Designing a minibinder against a heptose phosphate adenylyltransferase

How does a small protein hold on to a surface that mixes backbone hydrogen-bonding groups, oily side chains and charges? Each kind of group asks something different of a partner, and at this site they lie close together. The target is D-glycero-beta-D-manno-heptose 1-phosphate adenylyltransferase from unclassified Gammaproteobacteria, possibly a single domain of it. All structures and binding effects described here are computed, not measured.

Target sequence: MQLKNNKNISDIDTLKSICKKHQSDNKKIILTNGCFDILHAGHTYLLNEAKKLGDILVVAINTDDSIKKIKSKDRPINKLSDRSYVLSCLNSVDYIISFDEETPEKLICNLLPDILVKGEDYKGKHIAGEECLQKNGKKIILIQLIKSNSTTSIVNKIREKD

Starting minibinder, 80 residues: MTEDEKIFDALTIKQKQSLLSILRALYKYKAYAYIYGNTQRTGKRYLLKVTKETIKKQIKYLERALIAAGVKVKISSDNN

Computed backbone of the complex, before any changes:
Amino acid sequence: MQLKNNKNISDIDTLKSICKKHQSDNKKIILTNGCFDILHAGHTYLLNEAKKLGDILVVAINTDDSIKKIKSKDRPINKLSDRSYVLSCLNSVDYIISFDEETPEKLICNLLPDILVKGEDYKGKHIAGEECLQKNGKKIILIQLIKSNSTTSIVNKIREKD
Amino acid sequence: MTEDEKIFDALTIKQKQSLLSILRALYKYKAYAYIYGNTQRTGKRYLLKVTKETIKKQIKYLERALIAAGVKVKISSDNN
């Protein structure tokens, strides 16, 4: 059964048009990206804090193939349609778009959100899209993380009980 | 002069207003962060650390700088 998700935008040009209309109405576009495989409190905290910084939150989510490139072959645990559906149920999330590349750089530079949000673990690291955001007067905000489980730690805890 | 004040002094009026809006959101929701931006006056990248201990001072500094530049600024009533 394919789950319906009315926040998912399949076409980058459609999303860009939506975002430009919001920006013309003085609405701030916030973007964050991630795999969002097994949702946990760290994810929802980041999404809630990101939404508070602006008006419209776009979540760029890795496709299953993209995750296999950056994680292991046994990831993701949840397929894209399921991960996207779970995100769509969160009040903080306004739009969802997927990307196939290892990083969201092309998507970020095409969309040019007003603020890119990442977790504080990116302090001092290269951030995909930062050059184009800088050239266009956009901001990157690293939000303080709460300690929470990761997909890896959850899987490991389950396996330890075996 | 603190590193934060050096950053703020290098911002244009528009940049100060934008940053103040972000800091007020962070303060309202007690969300602390690192903010990456650039100064249009110098072209230099900056990193602003926003903590529970610094955010009120950061907001007050930006508010005073904008008022001194002739910009109307809504100020919290209990800052006096």

The binder's first strand pairs with the target strand carrying I140 and L142. Its second helix lies against target L53, I115 and K139, and its second strand reaches target Q134. Each design is compared with the parent sequence, meaning the best so far, and every substitution is in the binder.

Q: Helix residue L26 rests against target L53, and N38, in the first strand, against target Q134. What does L26V+N38M do?

A: It is predicted to destabilize the complex strongly, and no reliable binding arrangement emerges. The shorter valine may fail to reach L53, but either substitution could be responsible. The start remains the parent sequence.

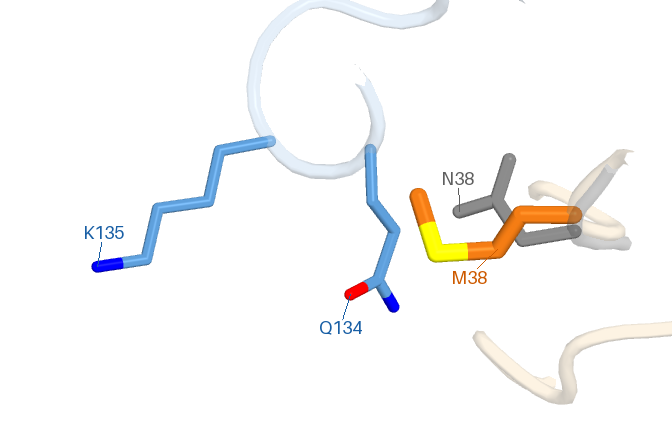
N38M overlaid on the earlier pose beside target Q134 and K135, with the old side chain gray, the new one orange and target residues blue. The close-ups each come from a single predicted structure, whose polar contacts are dashed; a bond that most other predictions lack is treated as absent in the text.

Q: Loop residue A31 only grazes target E49, while N38 lies against target Q134. How does A31I+N38Q fare?

A: The predicted effect is large and positive, and both substitutions are carried forward. I31 nestles against target E49, K52 and I143. Q38 keeps the Q134 contact and adds a hydrogen bond to the backbone of target K135. Both side chains probably profit from longer reach, though their contributions cannot be separated.

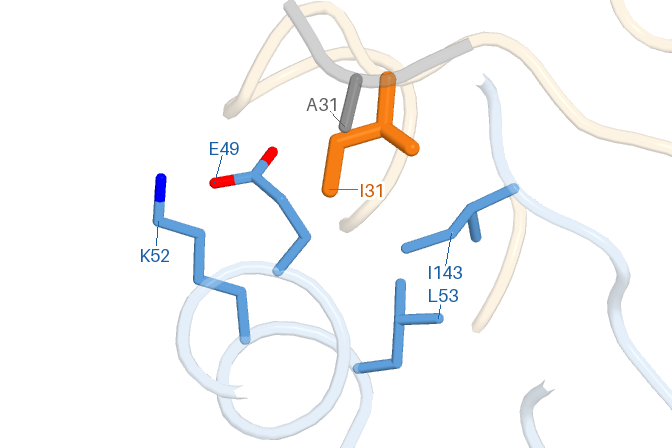
A31I with target E49, K52, L53 and I143.

Q: Helix residue I22 sits against target I115, K139 and I141. What follows from making it acidic with I22D?

A: This is predicted to stabilize the complex, and it joins the parent sequence. D22 forms salt bridges with target K28 and K139. Nearby, binder S21 gains a hydrogen bond to K28, and binder A25 meets target L53. Pairing with the lysines, along with these neighboring gains, apparently outweighs the lost hydrophobic packing.

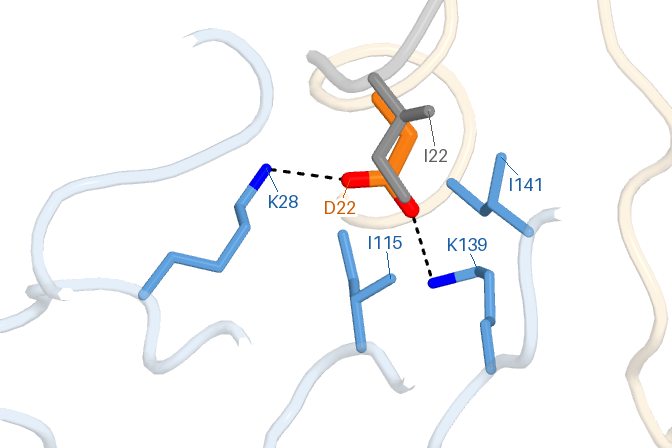
I22D with target K28, I115, K139 and I141.

Q: S21 hydrogen-bonds to target K28. In the loop, I31 contacts target E49, K52 and I143, and Y32 brushes target L142, I143 and Q144. What about S21A+I31V+Y32F?

A: The predicted effect is negative, so the parent sequence stands. F32 makes a backbone hydrogen bond with Q144, but A21 lacks the hydroxyl for K28, V31 no longer reaches K52, and binder Q38 loses its bond to target K135. The shortened side chains plausibly share the cost.

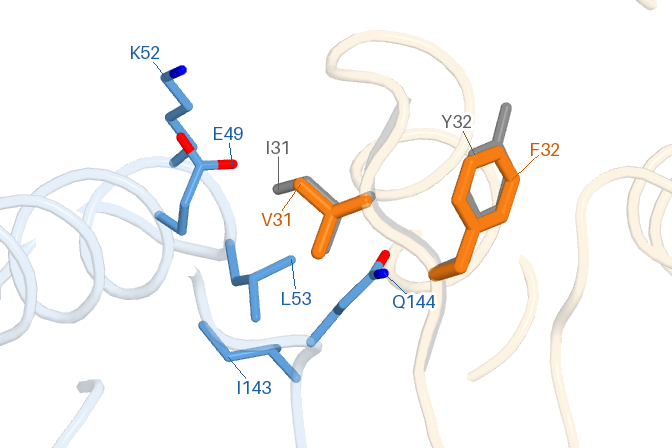
I31V+Y32F with target E49, K52, L53, I143 and Q144.

Q: A33, in the first strand, lies against target I143. What happens with A33V?

A: It is predicted to destabilize the complex greatly. V33 touches target I141, L142 and I143, yet binder L19, A25 and I31 lose their respective contacts with target K139, L53 and I143. The branched side chain may act as a wedge, gaining contacts at its neighbors' expense.

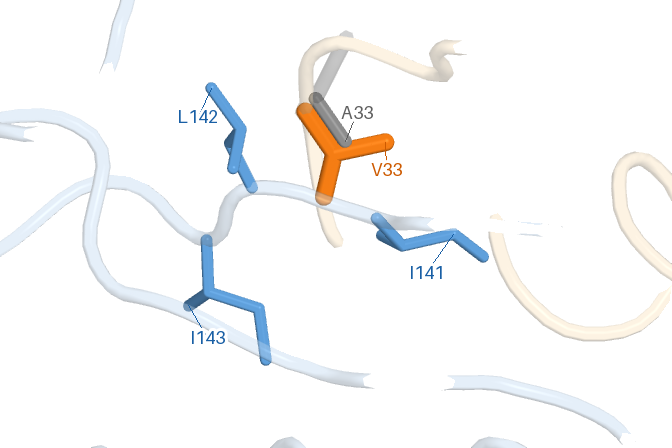
A33V with target I141, L142 and I143.

Q: Helix residue Y29 leans on target K52, and Q38 engages target Q134 and the K135 backbone. Where does Y29R+Q38R lead?

A: To a strongly negative predicted effect. R29 hydrogen-bonds to the K52 backbone, and R38 pairs with target E130 and bonds to Q134. However, the binder shifts, and its S21 and D22 both lose their links to target K28. The new polar contacts seem not to repay that disturbance.

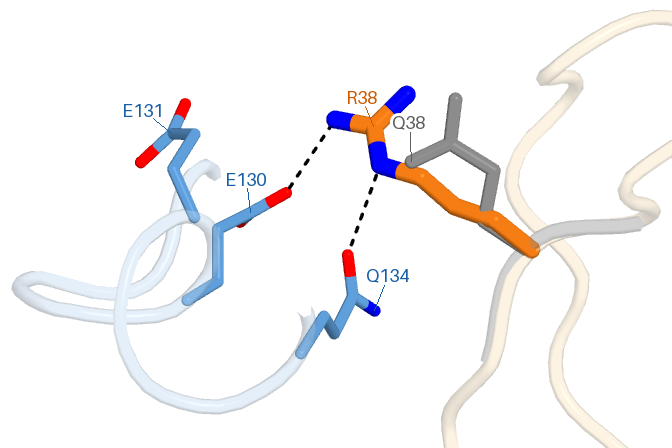
Q38R with target E130, E131 and Q134, the old binder overlaid on the new pose.

Q: Helix residue L19 touches target K139, and D22 bridges target K28 and K139. What does L19E+D22Y bring?

A: A large predicted destabilization. E19 takes over the salt bridge to K139, and Y22 lies against target I115 and K139. Binder Y46 gains a hydrogen bond to K139, but S18 and S21 lose theirs to the lysines, and A25 leaves target L53. An acid at 19 apparently cannot stand in for D22, at least beside a bulky tyrosine.

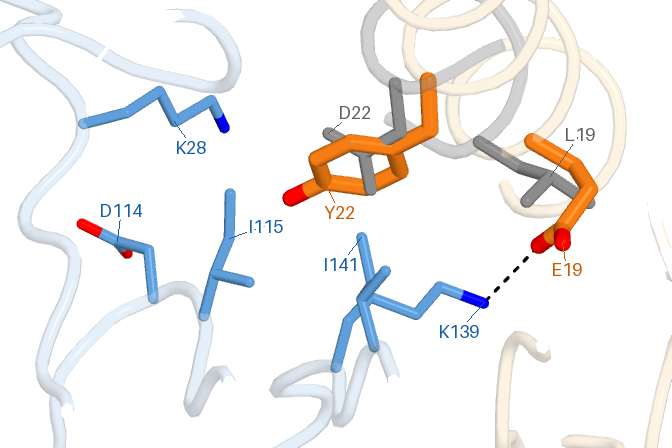
L19E+D22Y with target K28, D114, I115, K139 and I141.

Q: G37, in the first strand, hydrogen-bonds through its backbone to target Q134. How does G37T compare?

A: The predicted effect is sharply negative. T37 has no lasting target contact, binder R45 loses its hydrogen bond to Q134, and A33 parts from target I143. Gains elsewhere, including a bond from binder Y36 to the backbone of target G124, do not compensate. Threonine usually suits strands, so this spot may need glycine's small size or backbone freedom.

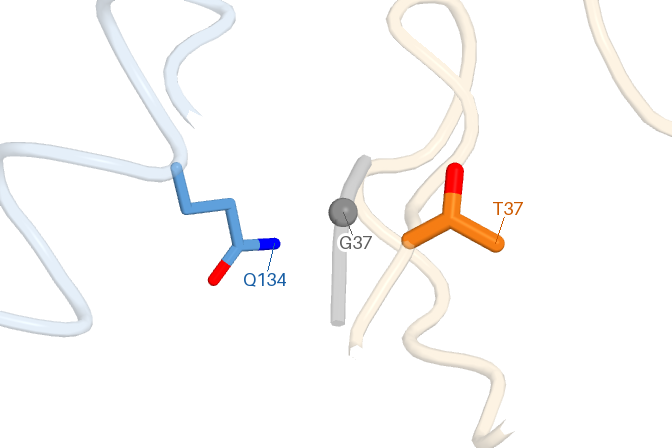
G37T with target Q134.

Q: R45, in the second strand, lies along target Q134 and hydrogen-bonds to it. What is the effect of R45K?

A: Predicted stability is essentially unchanged, and the parent sequence is kept. K45 still touches Q134 and forms a salt bridge with target E131, while the hydrogen bond to Q134 and binder Q38's bond to target K135 disappear. Gains and losses appear to cancel.

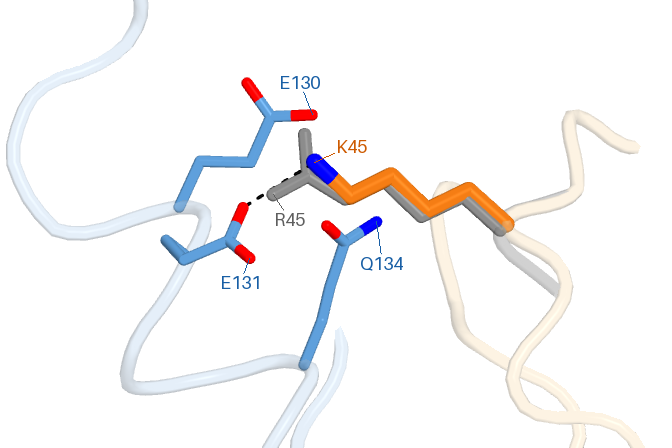
R45K with target E130, E131 and Q134.

Q: Y34, in the first strand, rests on target K123 and pairs its backbone with target L142. What comes of Y34I?

A: It is predicted to destabilize the complex severely, leaving no dependable model of the contacts. A flat ring can lie along the hydrocarbon stem of a lysine, and the shorter isoleucine may be unable to supply that surface.

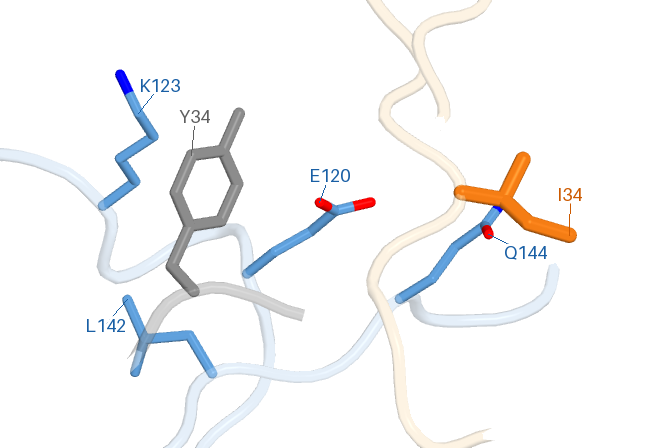
Y34I overlaid on the earlier pose, with target E120, K123, L142 and Q144.

Q: Along the helix, L19 touches target K139, D22 pairs with target K28 and K139, and A25 meets target L53. How does L19W+D22W+A25Q do?

A: The predicted effect is large and negative, and the binder cannot be placed with confidence. Removing the acid while enlarging all three side chains probably spoils both charge pairing and fit, but no single substitution can be blamed.

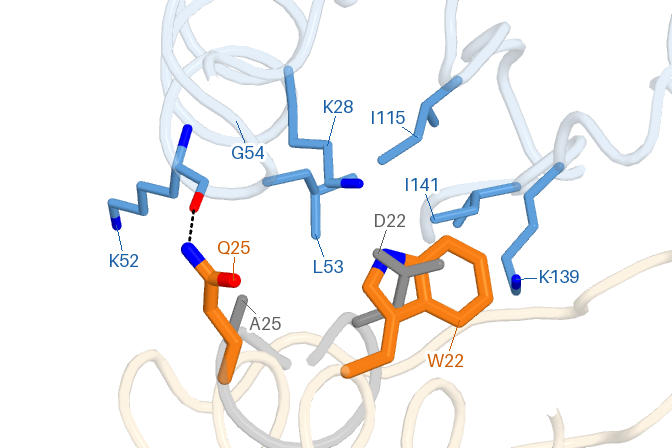
D22W+A25Q with target K28, K52, L53, G54, I115, K139 and I141.

Q: The methyl group of strand residue A33 contacts target I143. What does A33I do?

A: It is predicted to destabilize the complex strongly, with no trustworthy pose. Taken with valine, this suggests that the position has little room, at least for side chains that branch next to the backbone.

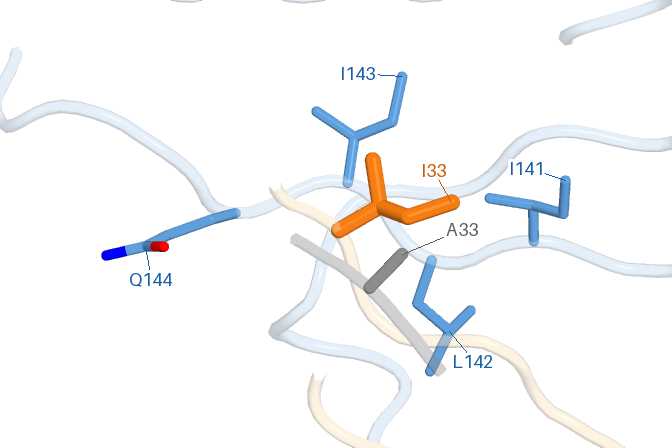
A33I with target I141, L142, I143 and Q144.

Q: T39 in the first strand and L47 in the second make no persistent target contact, while R45 bonds to target Q134. What about T39S+R45K+L47E?

A: This design is predicted to stabilize the complex and becomes the parent sequence. E47 forms a salt bridge with target K123, K45 forms one with target E131, and S39 remains unengaged. Binder Q40 picks up target G137 and the Q134 backbone, while L19 leaves target K139. Since R45K alone is neutral, the E47 pairing is a plausible contributor, though it is not tested alone.

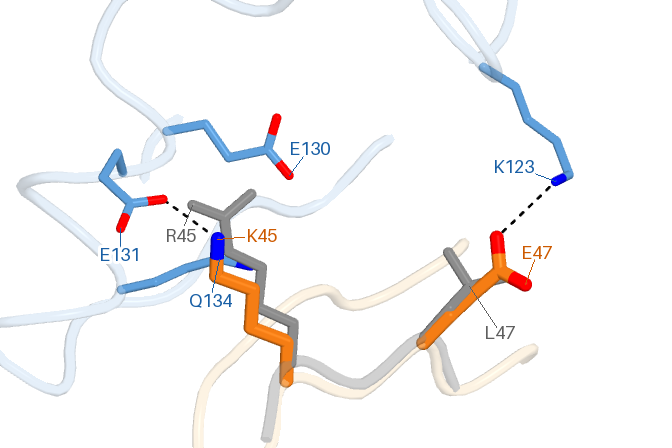
R45K+L47E with target K123, E130, E131 and Q134.

Q: Loop residue Q40 hydrogen-bonds to the backbone of target Q134 and touches target G137. What happens with Q40L?

A: The predicted effect is about neutral, and Q40 stays. Leucine keeps the G137 contact without the hydrogen bond, which suggests that this bond contributes little.

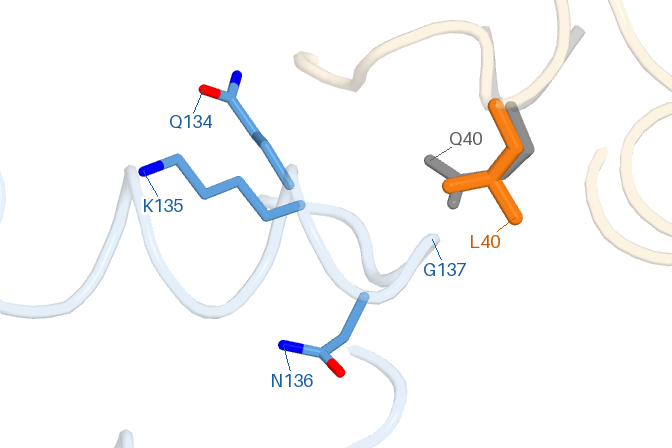
Q40L with target Q134, K135, N136 and G137.

Q: Helix residue S18 hydrogen-bonds to target K139, strand residue I35 lies against target K139 and I141, and E47 pairs with target K123. How does S18N+I35M+E47L fare?

A: It is predicted to destabilize the complex greatly. M35 keeps the same partners, but N18 only skims target K28 and K139, and L47 makes no lasting contact. The binder shifts, losing the S21 and Q40 hydrogen bonds and the A25 packing. The missing links to lysines are a likely cause, although methionine may also alter the fit.

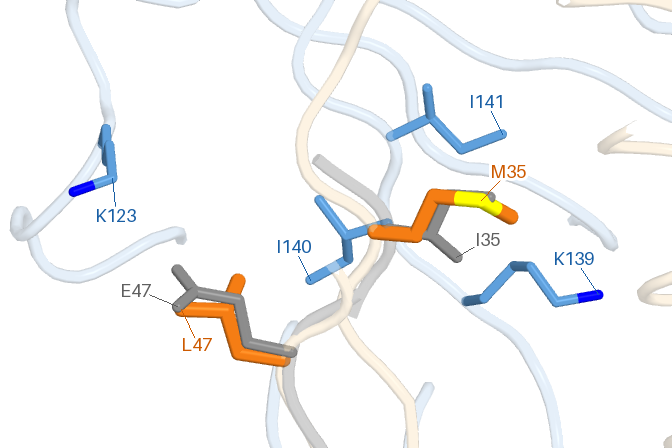
I35M+E47L with target K123, K139, I140 and I141.

The best design overall carries I22D+A31I+N38Q+T39S+R45K+L47E. It is predicted to form a far more stable complex than the start, and its interface is modelled with confidence.

Final sequence: MTEDEKIFDALTIKQKQSLLSDLRALYKYKIYAYIYGQSQRTGKKYELKVTKETIKKQIKYLERALIAAGVKVKISSDNN

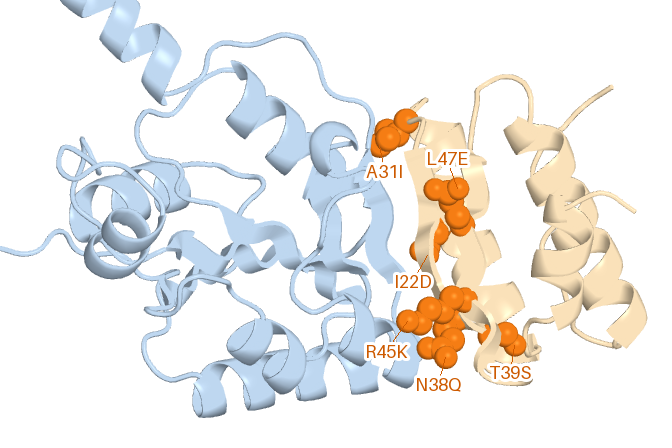
The whole final complex, with the target pale blue, the binder pale orange and side chains that differ from the start as orange spheres.

What, then, does this target want? The predictions favor a binder whose Y32, Y34 and Y36 pair backbone to backbone with target Q144, L142 and I140. Along that strand they favor alanine at 33, tyrosine at 34 against target K123, and glycine at 37. Isoleucine at 31, reaching target K52 and I143, is favored jointly with glutamine at 38. Binder A25 and L26 cover target L53, Y29 rests on target K52, and I35 on target I141, though none of these four is varied alone.

Around this packing, the predictions favor complementary polar groups. The clearest case is aspartate at 22 between target K28 and K139, accompanied by serines at 18 and 21. Glutamate at 47, facing target K123, has support only from combined substitutions. Position 45 accepts arginine or lysine, and position 40 glutamine or leucine. The predictions argue against branched side chains at 33 or 37, isoleucine at 34, and combinations that put an aromatic ring at 22 or cost the helix its bonds to the target's lysines.